Mutations in a minibinder designed against SAWADEE HOMEODOMAIN HOMOLOG 2-like protein

The starting design was an 88-residue, three-helix minibinder that laid its first helix across the target, rosid protein SAWADEE HOMEODOMAIN HOMOLOG 2-like isoform X2 (possibly a single domain of it). All structures and binding effects described here were predicted by computation, not measured.

Target sequence: MDRLRPRPRPRLLFSGFTRAEVQTWFQERDKHCMPMPEVVPAASPLRKTRGRSPIKAGKELPDLSELEFEAKSSTDGAWYDVESFLTHRFRNSGEAEVLVRFVGFGAEEDEWINVKKAVRERSIPLEHTECNAVKVGDLVLCFQERREQSIYYDAHVIEIQRRLHDIRGCRCLFLIRYDHDKTEERVHLRRLCRRPIQ

Starting design: MRRLIFELRKIIQRVFRLLRRFQSSGGGGDNKNFIKELKQLIIQARILLAQMDDDDDDDDDDDDDEDEDDAMRSIIDYLEEAVDEAEQ

Structure prediction before any mutation:
Amino acid sequence: MDRLRPRPRPRLLFSGFTRAEVQTWFQERDKHCMPMPEVVPAASPLRKTRGRSPIKAGKELPDLSELEFEAKSSTDGAWYDVESFLTHRFRNSGEAEVLVRFVGFGAEEDEWINVKKAVRERSIPLEHTECNAVKVGDLVLCFQERREQSIYYDAHVIEIQRRLHDIRGCRCLFLIRYDHDKTEERVHLRRLCRRPIQ
Amino acid sequence: MRRLIFELRKIIQRVFRLLRRFQSSGGGGDNKNFIKELKQLIIQARILLAQMDDDDDDDDDDDDDEDEDDAMRSIIDYLEEAVDEAEQ
């Protein structure tokens, strides 16, 4: 059985997977497929032949190599930052899994995680001016605060109560429903992280 | 762009996860290295919380912003107590 060798997120471009390779995988998953990597954007020769016009502001795919990833742990259902993807495998269904090392954890917390279902580009915390980026029905990452456990979980926006903003920033209240336990909570924008736009 | 609250919450989440693993492993090892790691993370969390107070030196301190800092402080206090108890 061959391991999946596309490339996970790089951390200094070590190991067998790079961040750009995994990033391309996820971007194609979200739009429609396009495998990755290669690292050869020149695979589409129509436009690139490289070097032709100097594109300083836009080198080849600048954001693809710098993105960070998060993965959902099967132990608690929460999303954690990925330090690296150590290796990969394919299941009988053809689905790819990667062995994830989480930021700040050791090997004893490594997990095999389904790439398509539970690995994604890192969520982005929202700035005060980004209130309009969140819409009803959106998937967001929300820090669920409990005395005995506070963890980032997926949630969906059920309702938005608009309120006048003031000098302190966005005052809107977002009613969210956590995916894992179905509880609902009204939160301000600063408790939410949005999914990256594709 | 780095939001201090986002990084603080990630540290808190990590401490909860590590503490839970320590407890579920039976806590049989009074594992001093594990407790030391948890305490270092709590110190890092308090440093970030203090930086959030400095970054919130804007003129208009909103109750909601103070409520979030108070919530984080309360969670960190809880974690510190839980780690102290696990050390015993």
């Amino acid at each position: 059985m061959d391991r999946l060798r596309p490339r996970p997120r790089p951390r200094l471009l070590f190991s067998g997977f790079t961040r750009a390779e995994v990033q391309t995988w996820f971007q194609e998953r979200d739009k429609h497929c396009m495998p990755m990597p290669e690292v050869v954007p020149a695979a589409s020769p129509l436009r690139k032949t490289r070097g032709r016009s100097p594109i300083k502001a836009g080198k080849e795919l600048p954001d693809l190599s710098e993105l960070e990833f998060e993965a959902k742990s099967s132990t608690d259902g929460a999303w954690y930052d990925v330090e690296s993807f150590l290796t990969h495998r394919f299941r009988n269904s053809g689905e790819a899994e990667v062995l994830v090392r989480f930021v700040g954890f050791g090997a004893e917390e490594d997990e095999w995680i389904n790439v398509k279902k539970a690995v994604r580009e890192r969520s982005i915390p929202l700035e005060h001016t980004e209130c309009n980026a969140v819409k009803v029905g959106d998937l967001v990452l929300c820090f669920q605060e409990r005395r005995e456990q506070s963890i980032y979980y997926d949630a969906h926006v059920i309702e938005i109560q608009r309120r006048l903003h003031d000098i302190r920033g966005c005052r809107c209240l977002f009613l969210i429903r956590y995916d894992h336990d179905k509880t609902e909570e009204r939160v301000h924008l600063r408790r939410l992280c949005r999914r990256p736009i594709q | 762009m780095r939001r201090l609250i986002f990084e603080l919450r990630k540290i808190i989440q990590r401490v909860f996860r590590l503490l839970r693993r320590f407890q579920s492993s039976g806590g049989g090892g009074d594992n001093k290295n594990f407790i030391k790691e948890l305490k270092q993370l709590i110190i890092q969390a308090r440093i970030l919380l203090a930086q959030m107070d400095d970054d919130d030196d804007d003129d208009d301190d909103d109750d909601d912003d103070e409520d979030e800092d108070d919530a984080m402080r309360s969670i960190i206090d809880y974690l510190e107590e839980a780690v102290d108890e696990a050390e015993q």

Near the beginning of helix 1, binder F6 and R9 lay against target Y152. Midway along, binder Q13 hydrogen-bonded to the target backbone, and farther on, R17 and R21 faced an acidic patch around target E109. Each variant was compared with its parent sequence, the best design up to that point. All mutations were in the binder.

(1) R21K, E37M, M72N. R21 had formed salt bridges with target E108 and E109, E37 had grazed target G104, and M72 had rested on target F143. In this binder, the mutations left predicted binding about the same, and the parent sequence was kept. The pose shifted, K21 held only target E109, M37 stayed peripheral, and N72 lost contact. The lost interactions therefore seemed dispensable or compensated.

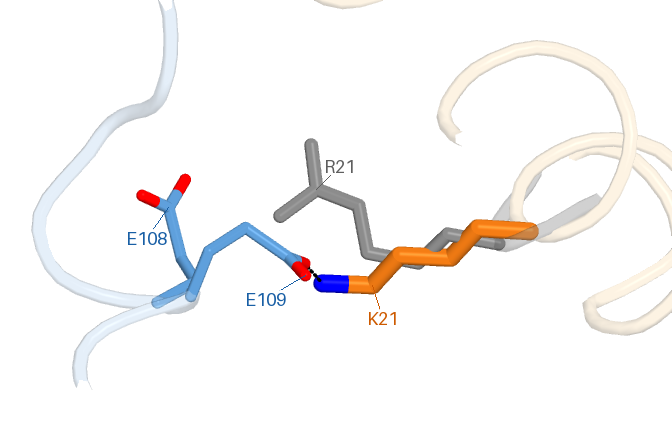
R21K beside target E108 and E109, with the old side chain in gray, the new one in orange and target residues in blue. Dashes in these pictures mark polar contacts in a single prediction; the discussion ignores those that don't recur across predictions.

(2) R9A, F16K, S74H. R9 had lain against target F143, Y152 and R191 and hydrogen-bonded to the target R190 backbone. F16 had covered target E148, Q149 and S150, while S74 had no stable contact. The set was predicted to underperform the parent sequence by a wide margin. A9 kept only the aromatic contacts, and K16 hydrogen-bonded to target S150 and the R146 and R147 backbone. These bonds apparently could not replace the arginine's reach, the ring's packing, or both.

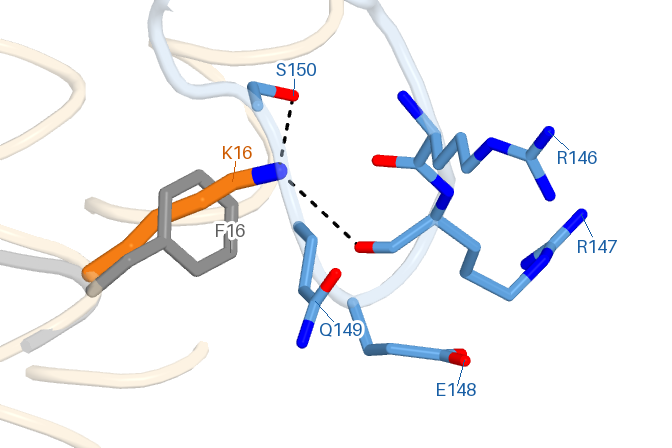
F16K beside target residues R146 to S150.

(3) K10R, S24E, F34Y, Q40K. Only K10 had engaged the target, pairing with its D81 and touching its Y152. The variant was predicted to bind more tightly and became the parent sequence. R10 kept those contacts and added a salt bridge to target E70 and a hydrogen bond to the target W79 backbone, while binder R14 also paired with target D81. Arginine's broad guanidinium group plausibly explained the gain, although the other mutations, all without stable contacts, were not tested separately.

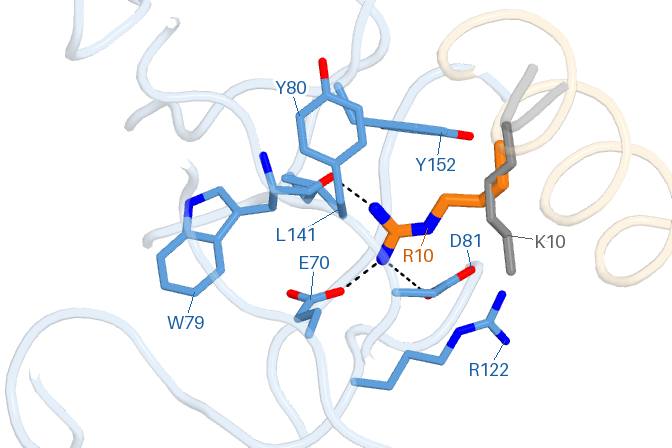
K10R among target E70, W79, D81, R122 and Y152.

(4) R3Y, F16Y, E37Y. R3 had brushed target P125, F16 had covered target E148 to S150, and E37 had no lasting contact. The mutations enhanced predicted affinity and were carried forward into the parent sequence. Y3 settled on target P125, Y16 kept the same partners, and Y37 met target F105 and G106. Added aromatic packing probably helped, but no single tyrosine could be credited.

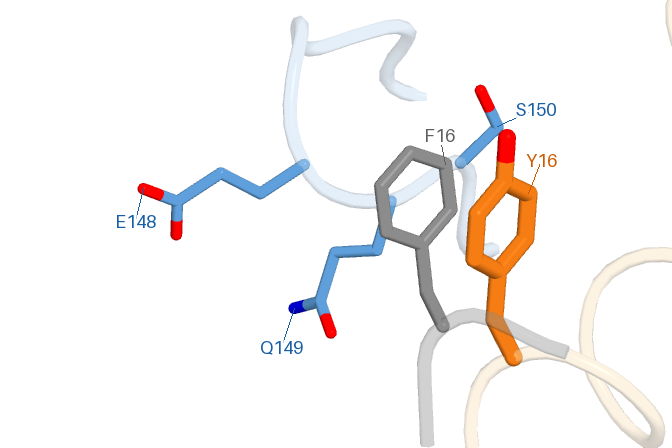
F16Y beside target E148, Q149 and S150.

(5) Q51M, D61V, E68Y. Q51 had no stable contact, and D61 and E68 had only skimmed target I167 and R190, respectively. Judged against the parent sequence, the variant's modelled hold was looser. Y68 leaned on target R190, V61 grazed target R168, and M51 stayed clear. These contacts did not explain the decline.

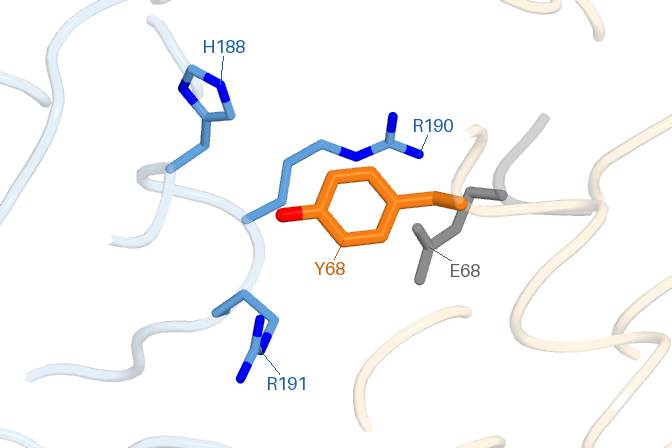
E68Y beside target H188, R190 and R191.

(6) Y16F, R17A, Q44T. Y16 had covered target E148 to S150, and Q44 had no partner. R17 had formed salt bridges with target D76, E109 and E111, hydrogen-bonded to target S73, and touched target T75, Y80 and F105. Swapping in the new residues gave a weaker predicted binder. F16 kept the ring's contacts, but A17 retained only target Y80 and F105. Leaving the acidic patch without this arginine was the likeliest cost.

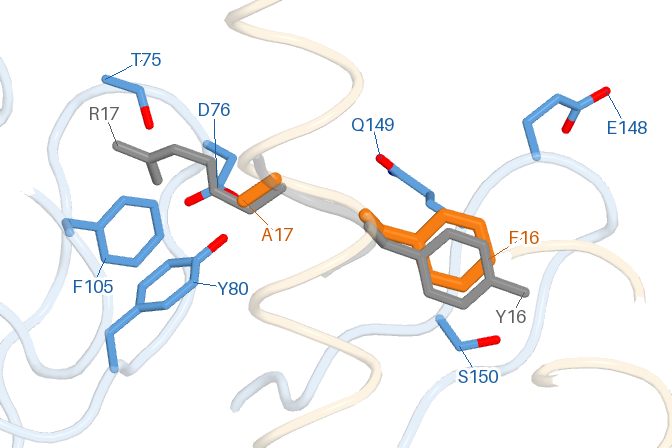
R17A and Y16F with target D76, Y80, F105 and E148 to S150.

(7) Q13T, Y16S, Y37N, Q44F. Q13 had hydrogen-bonded to the backbone of target W79 and Y152. Y16 had covered target E148 to S150, Y37 had met target F105 and G106, and Q44 had been free. In this binder, the mutations reduced predicted binding. The shorter T13 lost the bond to target W79, while S16 and N37 bonded to the backbone of target S150 and G104, respectively. Small polar groups seemingly made poor substitutes for the glutamine's length or the rings' surface.

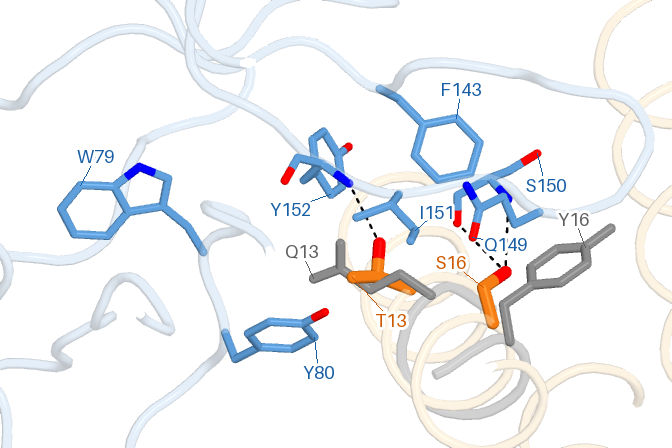
Q13T and Y16S with target W79, Y80 and Q149 to Y152.

(8) F6L, L18W, L48F, D65N. F6 had nestled among target R122, P125, Y152 and C193. L18 had touched target F105 and E109, D65 had paired with target R190, and L48 had no target partner. The set was computed to fall far below the parent sequence. In a shifted pose, L6 lost target C193, W18 lost target E109, and N65 made no salt bridge. Poorer filling at position 6 or added bulk elsewhere may have displaced the binder.

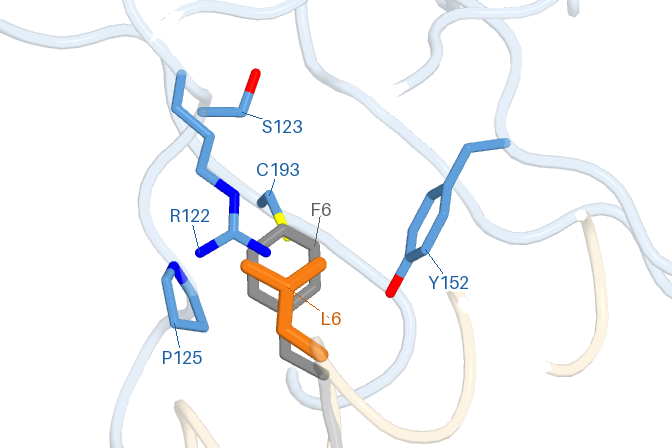
F6L among target R122, P125, Y152 and C193.

(9) R2A, R9M, R17A, Y37F. R2 had touched target P125, R9 had bonded to the target R190 backbone, R17 had engaged the acidic patch, and Y37 had met target F105 and G106. The variant was expected to bind much more loosely than the parent sequence. The pose moved, bringing A2 to target L126 and E127 and F37 to target G104. M9 and A17 kept their aromatic neighbours but lost their polar bonds, suggesting that packing alone was insufficient there.

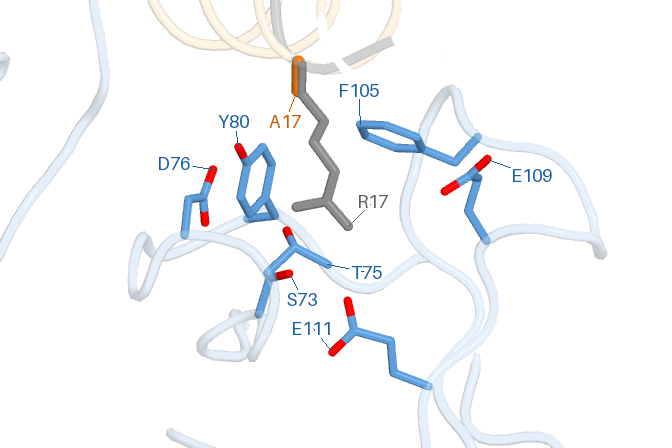
R17A among target S73, D76, Y80, F105, E109 and E111.

(10) F6Q, R9M, Y37F, Q44T. F6 had filled the site around target P125, R9 had reached target R190, Y37 had rested on target F105, and Q44 had been free. The mutations sharply reduced predicted affinity. The binder shifted, Q6 hydrogen-bonded to target Y152 instead of packing against it, M9 lacked the backbone bond, and F37 disengaged. Weakening neighbouring positions 6 and 9 together probably loosened that end of helix 1.

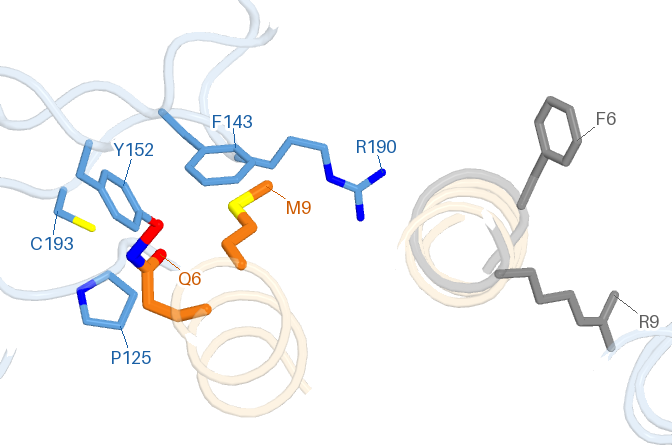
F6Q and R9M with target P125, F143, Y152, R190 and C193, the old binder superposed on the new pose.

(11) F6W, Y16E, E68Q. F6 had touched target R122, P125, Y152 and C193, Y16 had covered target E148 to S150, and E68 had grazed target R190. Against the parent sequence, the predicted hold was far looser. The pose changed, W6 missed target C193, and E16 bonded to target S150 but left E148. Binder E7 also lost its salt bridge to target R122. Tryptophan may have been too large, or glutamate unwelcome near target E148.

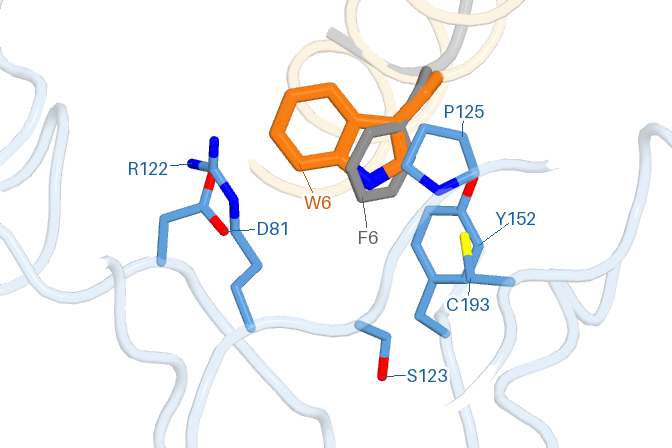
F6W among target R122, P125, Y152 and C193.

(12) R9V, R17N, D62S, D64M. R9 had bonded to the target R190 backbone and R17 to the acidic patch, while D62 had touched target R168 and D64 had paired with target R171. With these swaps, predicted binding ended up much weaker. No reliable pose emerged, so new contacts could not be assigned. Shortening both arginines was a plausible cause.

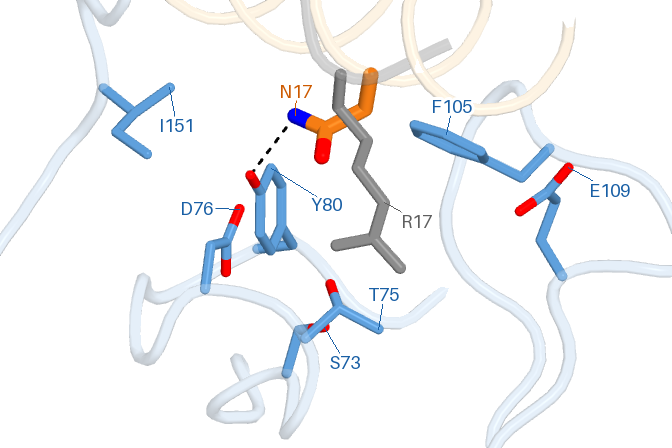
R17N with target S73, D76, Y80, F105 and E109.

(13) E7W, Y16H, R21H. E7 and R21 had formed salt bridges with target R122 and E109, respectively, and Y16 had covered target E148 to S150. In this binder, the mutations greatly reduced computed binding. In an altered pose, W7 only brushed target R122, H16 bonded to the target E148 backbone, and H21 hydrogen-bonded to target E109. Lost charge pairing, including that of binder R14 with target D81, probably contributed.

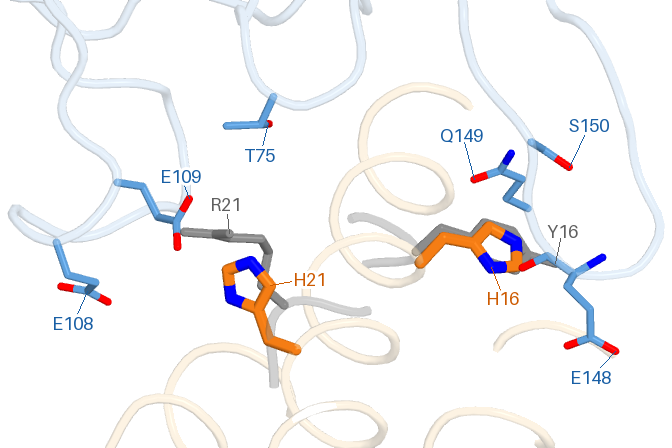
Y16H and R21H with target E108, E109 and E148 to S150.

(14) F6E, R17V, D62A. F6 had rested on target Y152 and its neighbours, R17 had engaged the acidic patch, and D62 had touched target R168. The set was predicted to perform far worse than the parent sequence. E6 paired with target R122 but left Y152, V17 kept only target Y80 and F105, and A62 scarcely reached target R168. The new salt bridge apparently could not offset the lost ring and arginine.

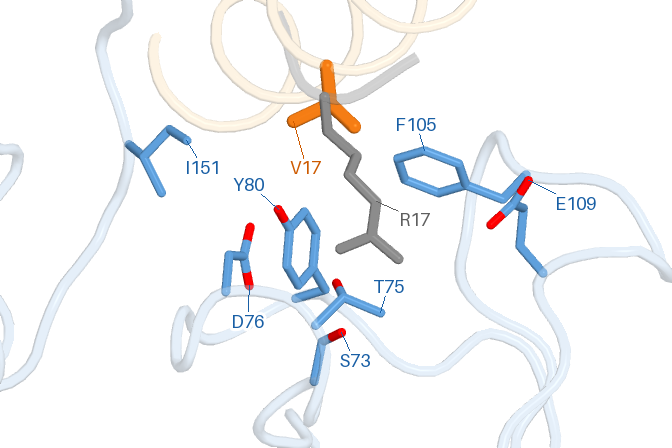
R17V with target S73, D76, Y80, F105 and E109.

(15) F6S, Q13A, R14Y, Q44L. F6 and Q13 had both contacted target Y152, R14 had paired with target D81 and lain on target V103 and F105, and Q44 had been free. Binding was expected to be far looser than for the parent sequence. The variant could not be placed with confidence, perhaps because successive turns of helix 1 had lost their contacting side chains together.

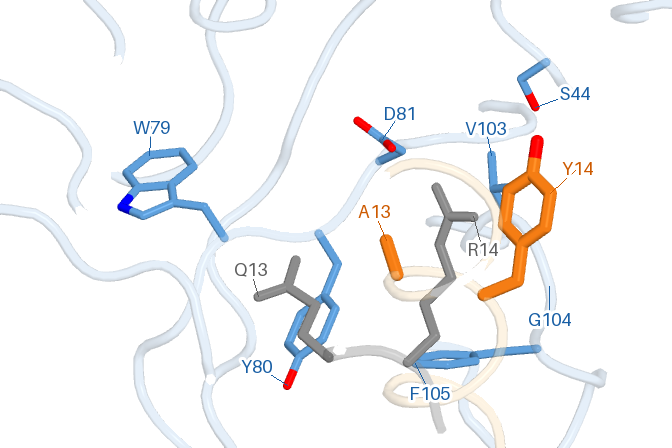
R14Y and Q13A with target W79, Y80, D81, V103 and F105, the variant superposed on the earlier design's pose.

(16) R2N, R10D, D65R, E68S. R2 had touched target P125, and R10 had bridged target E70 and D81. D65 had paired with target R190, which E68 had grazed. The mutations strongly lowered modelled affinity. The binder moved, N2 made a backbone hydrogen bond to target R190, R65 skimmed target R168, R171 and R190, and D10 sat near target D81. Like-charge repulsion at either reversed position was a likely cause.

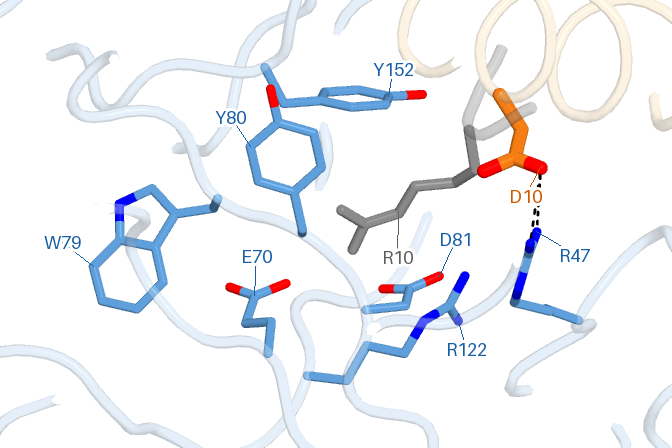
R10D among target E70, W79, D81, R122 and Y152.

(17) R9I, L48Q, Q51A. Only R9 had engaged the target, at its F143, Y152, R190 and R191. Judged against the parent sequence, the predicted hold was much looser. No dependable pose was obtained. Isoleucine's inability to form a side-chain hydrogen bond fitted the other losses at position 9, although L48Q might also have disturbed the binder's fold.

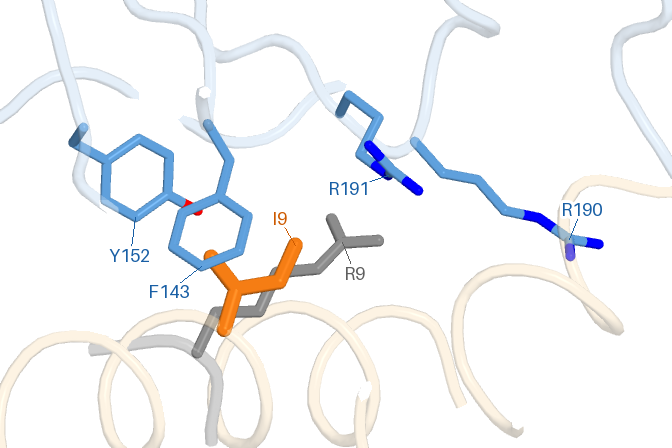
R9I with target F143, Y152, R190 and R191.

Variant 4 was the best design overall, with a confidently modelled interface and better predicted binding than the starting design. It carried R3Y, K10R, F16Y, S24E, F34Y, E37Y and Q40K.

Final design: MRYLIFELRRIIQRVYRLLRRFQESGGGGDNKNYIKYLKKLIIQARILLAQMDDDDDDDDDDDDDEDEDDAMRSIIDYLEEAVDEAEQ

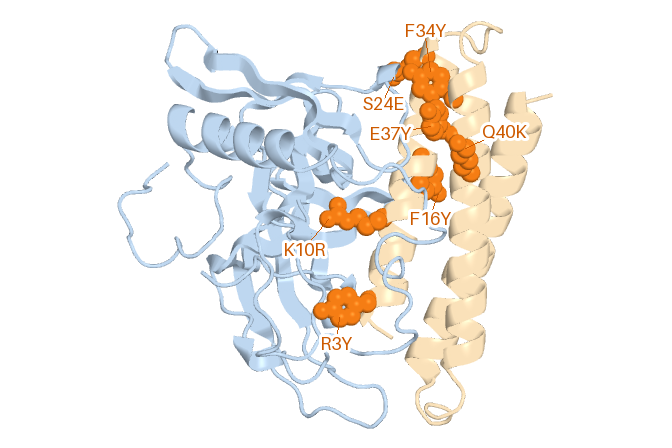
The final complex, with the target in pale blue, the binder in pale orange and side chains that differ from the start as orange spheres.

The predictions favored an interface carried by helix 1, though mutations always came in groups and individual roles remained inferences. They favored arginine at binder position 9 to span target F143 and Y152 and reach the R190 backbone, at 10 and 14 to meet target D81, and at 17 to pair with target D76, E109 and E111. They also favored phenylalanine at 6 for the site around target P125, glutamate at 7 opposite target R122, glutamine at 13 for backbone hydrogen bonds, and tyrosine or phenylalanine at 16. Position 21 appeared to accept arginine or lysine.

At the edges, the preferred design placed tyrosines at 3, 34 and 37 against target P125, E109 and F105, respectively, and aspartates at 62, 64 and 65 against target arginines. The predictions disfavored variants that replaced binder F6, R9 or R17, reversed the charges at 10 and 65, or exchanged interface rings for polar side chains, even when new hydrogen bonds formed.